Biochemist: What are the two sequences?

Structural biologist: The target is a bacterial RimI-like ribosomal protein S18 acetylase: MNIRLEPATESQLKTLMTWLPERRQCLQWGGPQFRYPFTEQTFFEDCRWRELPSHALVNAERELLGFGQYYGRLGRCHLGRLIVSPQHRGAGLGKALVTKLVQQGCSQLDARECSLFVLKDNTPAQKLYKKLGFQEAAYPEPHDWLAGCNYMIAPSENFIA

The starting binder is a nanobody, numbered sequentially rather than by an antibody scheme: QVQLQESGGGLVQPGGSLRLSCAASGRTRGAFVDGWFRQAPGKGREFVASIYWYRGSTDYTDSVKGRFTISRDNAKNTMYLQMNNLKPEDTATYYCARGNVDPRPYFRESYLHWGQGTQVTVSS

The two are predicted to dock like this:
Amino acid sequence: MNIRLEPATESQLKTLMTWLPERRQCLQWGGPQFRYPFTEQTFFEDCRWRELPSHALVNAERELLGFGQYYGRLGRCHLGRLIVSPQHRGAGLGKALVTKLVQQGCSQLDARECSLFVLKDNTPAQKLYKKLGFQEAAYPEPHDWLAGCNYMIAPSENFIA
Amino acid sequence: QVQLQESGGGLVQPGGSLRLSCAASGRTRGAFVDGWFRQAPGKGREFVASIYWYRGSTDYTDSVKGRFTISRDNAKNTMYLQMNNLKPEDTATYYCARGNVDPRPYFRESYLHWGQGTQVTVSS
């Protein structure tokens, strides 16, 4: 059971599209400016997968288990667009995805902290991130799209080896 | 520490072309975005163009679309700005910059390292 992170492929993004069958799920994953319903073209454009480091979590057979992005925000390695395969939920893949993205992203961005947004009512994700050492922090600029979210920060050293 | 050095500026007639270069030296991590900004006398630095290291995606300010092309040569650790069909309003000091990858490459706050600038003057 060798789980690894690799750069996402176009084929994997097409598989990812099937994980977002409803507007609510797409909005929660992609954010308020992500178009729904989407086409292949608008999905790739809105995902920004050619600009932002975009990675697939895969098993030894290269089955897609999860997806996520990292980029710079406020001097931190910010994680976004995190999702686990609906067919593999409950197998600890959320922890694996976040851990591997932070390890690679903090190294690539030379960042000592990582961050993310999480919906206030997403209780499973809130619990996972708190277990990983994320703590709620103030976001310096208010936005309407943040009203339902917590901004959370963790030190990168929580994810070292 | 990354150090950036611009070259290729000069005086050119309207409708002419120039190619700016930005050579980077020093060591960086691999996830960055490069950009060009310009500053006319009495104005702030304005975004011109950017290129992402990750997959080479580019952005341009509207006034240069179709006339300017940003590119890079990874082997030389150098990026370029090809400026065609130059206009008097393109006259400015041009700065190259490098920052960590960021979804908002048109904000100067996304960039950590800056060159010292090269003058471009478009005059008849």

Biochemist: Where do they meet?

Structural biologist: The binder's CDR1 lies against target Q108 and L109, at a helix end. CDR2 covers the target's R48–P53 loop and neighbouring strand, while CDR3 reaches between that loop and the strand carrying Y71. Every structure and binding outcome here is computed, not measured.

Biochemist: The first step pairs Y54K with D59Y, both in CDR2. What happens?

Structural biologist: The variant is predicted to bind more weakly, with no reliable pose. Y54 rests on target L52 and P53 and hydrogen-bonds to the backbone of target S54, whereas D59 has no steady contact. Losing the ring is a plausible cause, though the swaps aren't separated.

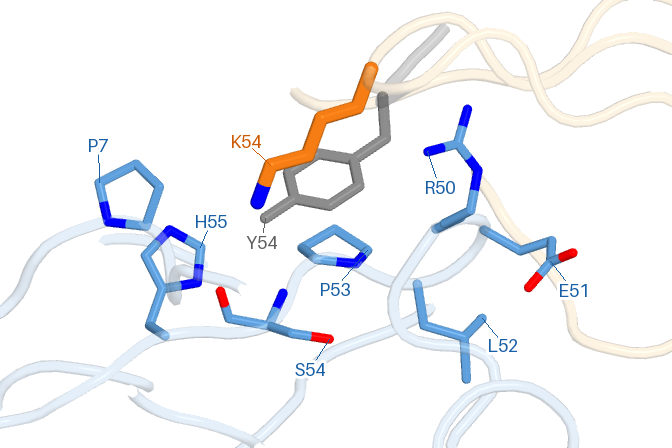
Y54K overlaid on the earlier pose near target L52, P53 and S54, with the old side chain gray, the new one orange and target residues blue. Here and below, any dashes link polar atoms that lie close in one sampled model; some don't hold up in repeat predictions, and the text doesn't count them.

Biochemist: What about A31G in CDR1 with N100W in CDR3?

Structural biologist: Predicted binding is weaker, and the placement is uncertain. A31 touches target Q108, and N100 lies against target L109, hydrogen-bonding to its backbone. Glycine removes a methyl group and tryptophan replaces a small amide with a bulky ring; either could hurt.

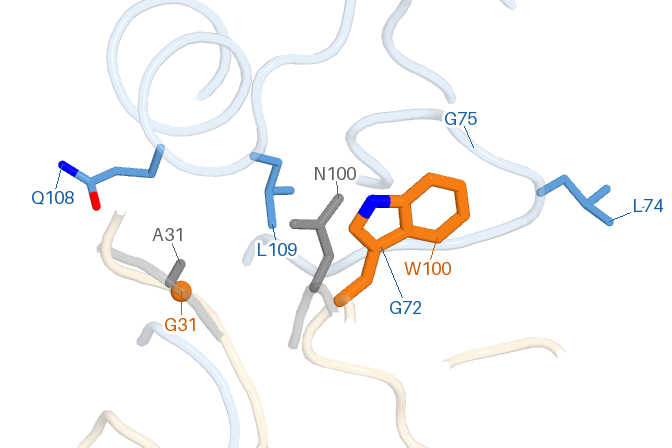
N100W and A31G overlaid on the earlier pose near target G72, Q108 and L109.

Biochemist: And R29S in CDR1 with N100L?

Structural biologist: This pair is also predicted to bind more weakly, without a dependable pose. R29 hydrogen-bonds to target S107 and leans on Q108. Serine has far less reach, and leucine lacks the hydrogen-bonding amide of N100.

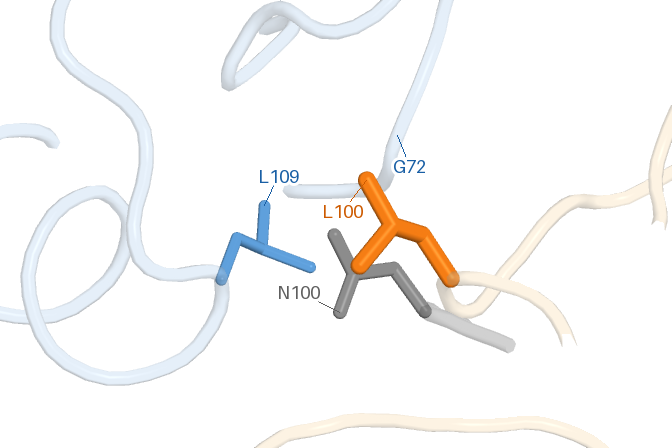
N100L beside target G72 and L109.

Biochemist: How do R55M in CDR2 and P103I in CDR3 fare?

Structural biologist: They are expected to weaken binding, and no clear arrangement emerges. R55 hydrogen-bonds to the backbone of target A8 and lies along W49 and R50. P103 touches target L52 and Y71, its backbone bonded to R48. Losing either arginine's polar tip or proline's rigidity might matter.

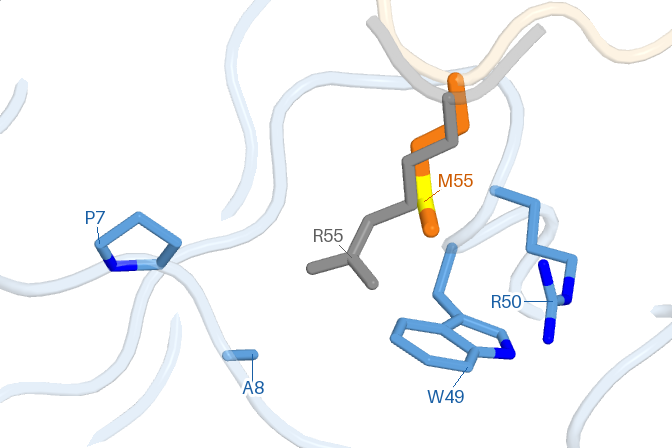
R55M beside target P7, A8, W49 and R50.

Biochemist: What does D102L do alone in CDR3?

Structural biologist: It is predicted to bind more weakly, again with its position in doubt. D102 only grazes target L52 and G72, so the contacts don't explain this.

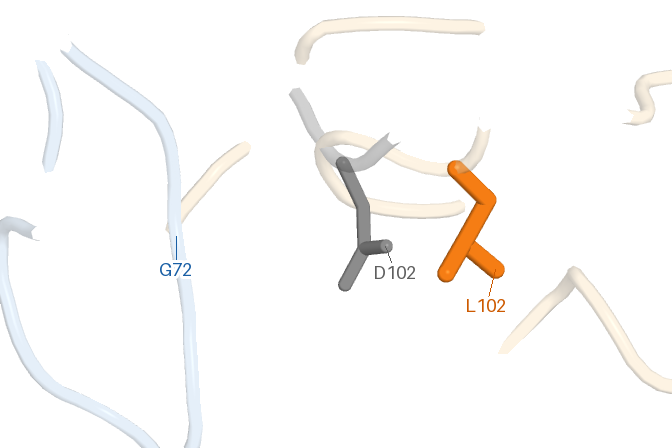
D102L beside target G72.

Biochemist: Suppose we combine R29G and Y54N?

Structural biologist: The prediction is weaker binding, with no trustworthy pose. Glycine removes the side chain reaching target S107, and asparagine offers target L52 and P53 less surface than tyrosine. Their effects can't be told apart.

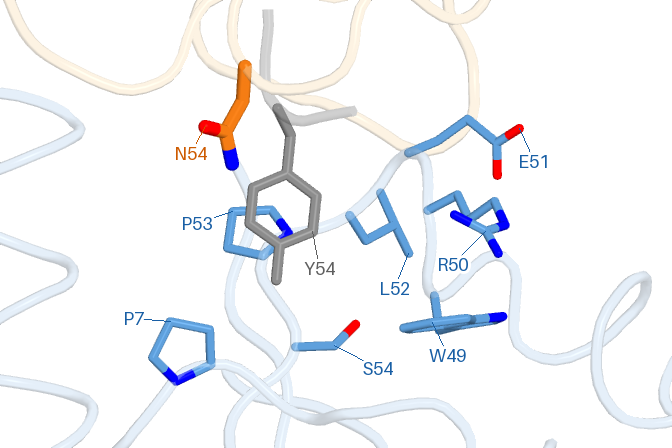
Y54N beside target P7 and the W49–S54 stretch.

Biochemist: What comes of G30Q in CDR1?

Structural biologist: It is predicted to bind more tightly and becomes the working design. Both residues hydrogen-bond to target Q108 through their backbone, so the contacts show no reason. Glutamine, being less flexible in its backbone, may steady the loop.

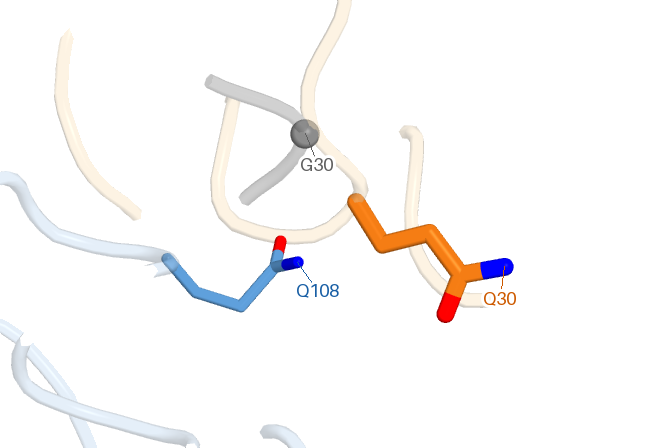
G30Q beside target Q108.

Biochemist: On that background, what about Y52F and S57A in CDR2?

Structural biologist: Predicted binding tightens, and both carry forward. Each swap deletes a hydroxyl: Y52's hydrogen bond to target R48 goes, as does S57's to target E51. F52 still lies against E51, and A57 against R50 and E51. Binder R29 also loses its bond to the target S107 backbone. Burying a polar group costs it its water, so perhaps those hydroxyls gain little here.

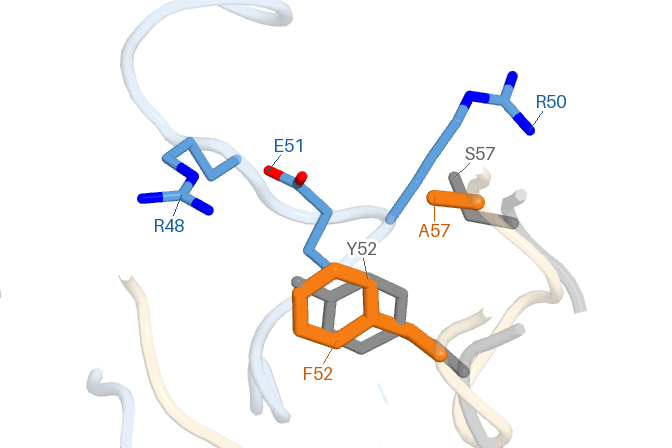
S57A and Y52F beside target R48, R50 and E51.

Biochemist: How about A31V with P103Y?

Structural biologist: This variant is predicted to bind far more tightly and becomes the working design. A31 touches target Q108 and L109, while V31 sits against P53 and L109, nonpolar neighbours suited to valine. Y103 keeps proline's backbone bond to target R48 but loses the Y71 contact.

Elsewhere, binder Q30 now lies against target Q108 and bonds backbone to backbone, binder Y54 gains target R50, and binder N100 leaves target L109. The interface seems to resettle, and neither swap can take sole credit.

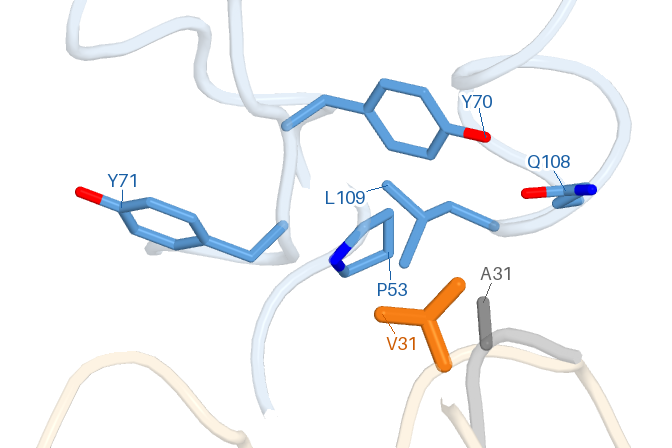
A31V beside target P53, Y70, Y71, Q108 and L109.

Biochemist: What do Y54R and D102G give?

Structural biologist: Much weaker predicted binding, with no reliable pose. In the working design, Y54 spans target R50 through P53, and D102 touches target Y71, forms a salt bridge with R73 and bonds to R48 through its backbone. The swaps remove both ring and acid, and add positive charge near an arginine-rich surface.

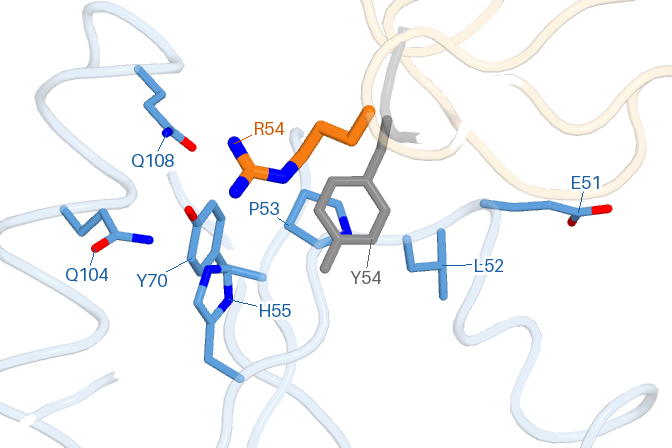
Y54R overlaid on the earlier pose near target E51, L52, P53, H55 and Y70.

Biochemist: And R55E with D102S?

Structural biologist: That variant is expected to bind far more weakly, and its placement is unresolved. Glutamate can't donate arginine's hydrogen bond to the target A8 backbone, and serine can't form the salt bridge with target R73. Either loss may contribute.

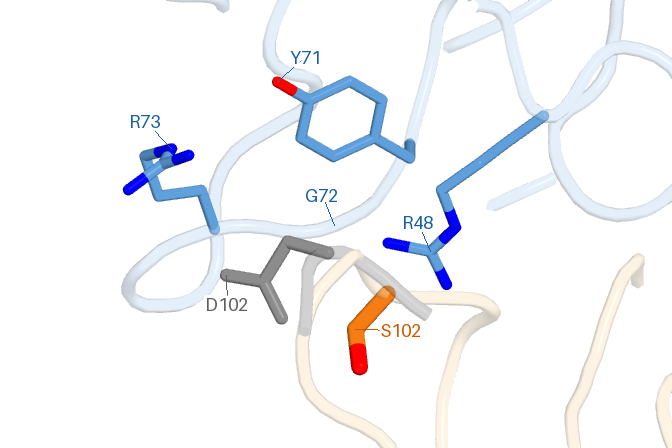
D102S beside target R48, Y71, G72 and R73.

Biochemist: What happens with R55G by itself?

Structural biologist: It is predicted to bind more weakly. G55 makes a backbone hydrogen bond to target R50, but arginine's bond to A8 and its contact along W49 and R50 disappear. Binder Y54 also trades target R50 for closer contact with S54. The long side chain apparently contributes.

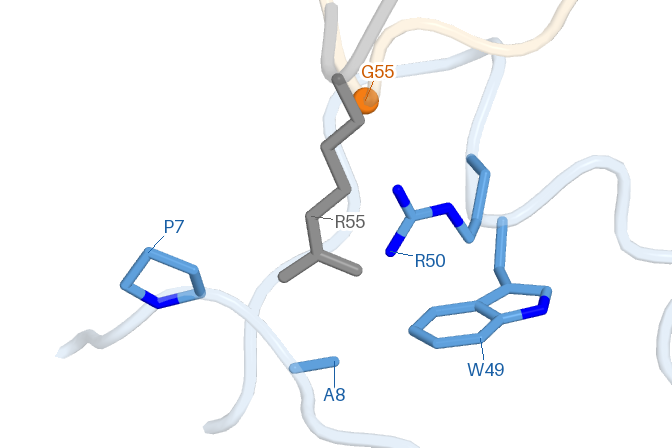
R55G beside target P7, A8, W49 and R50.

Biochemist: And R55G together with D102L?

Structural biologist: Predicted binding is about level with the working design, which stays as it is. G55 behaves as before. L102 gives up the salt bridge but keeps the backbone bond to target R48 and nestles against Y71 and R73. Since R55G alone is a setback, leucine seems to compensate, perhaps through nonpolar contact. The same swap fares worse in the starting design, where position 102 hardly meets the target, so context appears to matter.

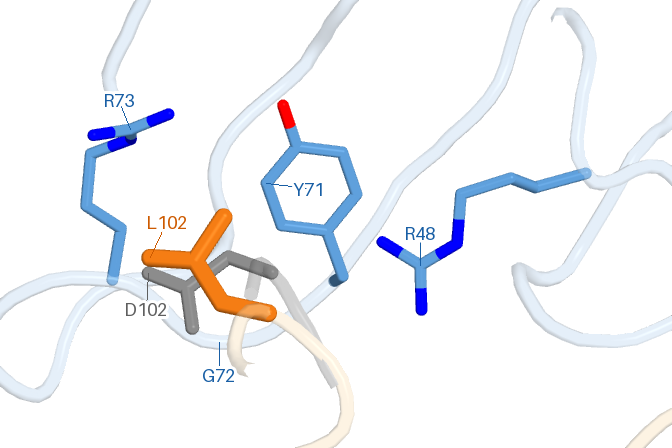
D102L beside target R48, Y71, G72 and R73.

Biochemist: What about Q30G, which restores the original residue?

Structural biologist: It is predicted to bind far more weakly. Q30 lies against target Q108 and bonds to its backbone, whereas G30 merely brushes it, and a new contact between binder R27 and target D110 doesn't compensate. Glycine could make that backbone bond, so I infer that glutamine helps hold the loop in place.

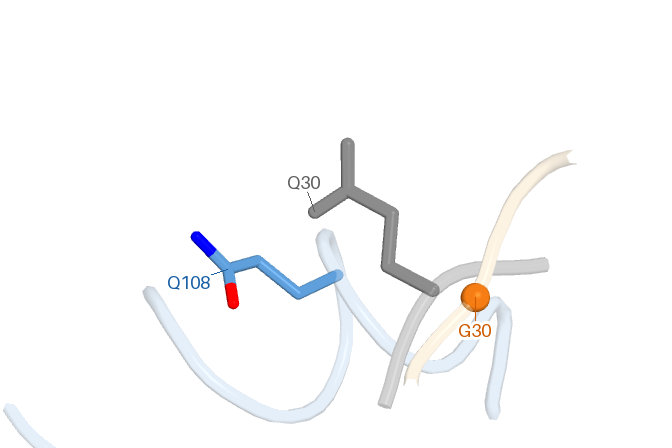
Q30G beside target Q108.

Biochemist: How does Y54W with Y103D turn out?

Structural biologist: The pair is predicted to bind more weakly, so neither is kept. W54 extends to target P7 and H55, bonding to the W49 and L52 backbones instead of S54's. D103 keeps the backbone bond to target R48, touches Y71 and forms a salt bridge with R73.

Meanwhile, binder Q30 loses its hold on target Q108, and the salt bridge to target D110 passes from binder R27 to R29. Disturbing CDR1 may outweigh the added contacts.

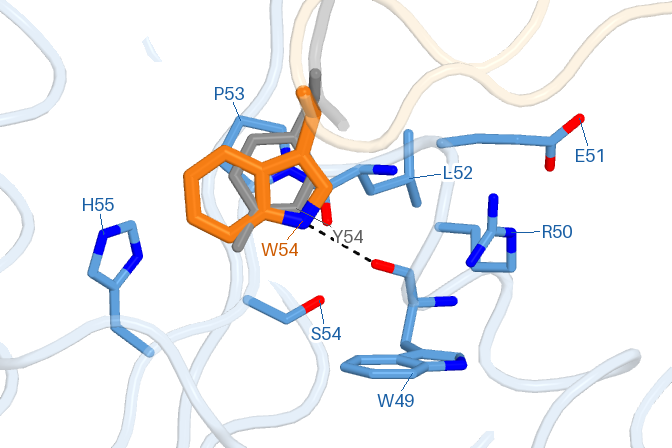
Y54W beside the target's W49–H55 stretch.

Biochemist: Which design is best overall?

Structural biologist: The one carrying G30Q, A31V, Y52F, S57A and P103Y. It has a confidently modelled interface and is predicted to bind far more tightly than the start: QVQLQESGGGLVQPGGSLRLSCAASGRTRQVFVDGWFRQAPGKGREFVASIFWYRGATDYTDSVKGRFTISRDNAKNTMYLQMNNLKPEDTATYYCARGNVDYRPYFRESYLHWGQGTQVTVSS

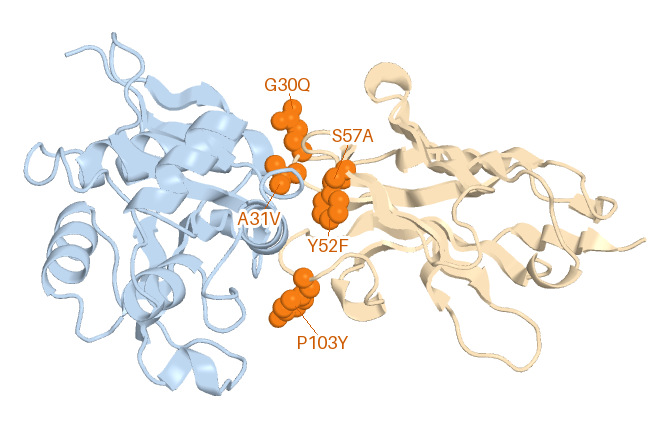
The final complex, with the target pale blue, the binder pale orange and changed side chains as orange spheres.

Biochemist: So what does this target want from a binder?

Structural biologist: In CDR1, the predictions favor glutamine at 30 against target Q108 and, in combination with Y103, valine at 31 against target P53 and L109. In CDR2, they favor tyrosine at 54 across the target's R50–P53 loop, arginine at 55 reaching target A8, and the nonpolar pair F52 and A57. In CDR3, positions 101 to 103 bond to target R48 through their backbone, and 102 meets target Y71 and R73 with aspartate or, at least alongside G55, leucine.

They disfavor glycine at 30 and, on its own, at 55. Every replacement of Y54 also fares worse, though always with a second swap. Extra contacts aren't automatically favored, especially when CDR1 loses its hold on target Q108.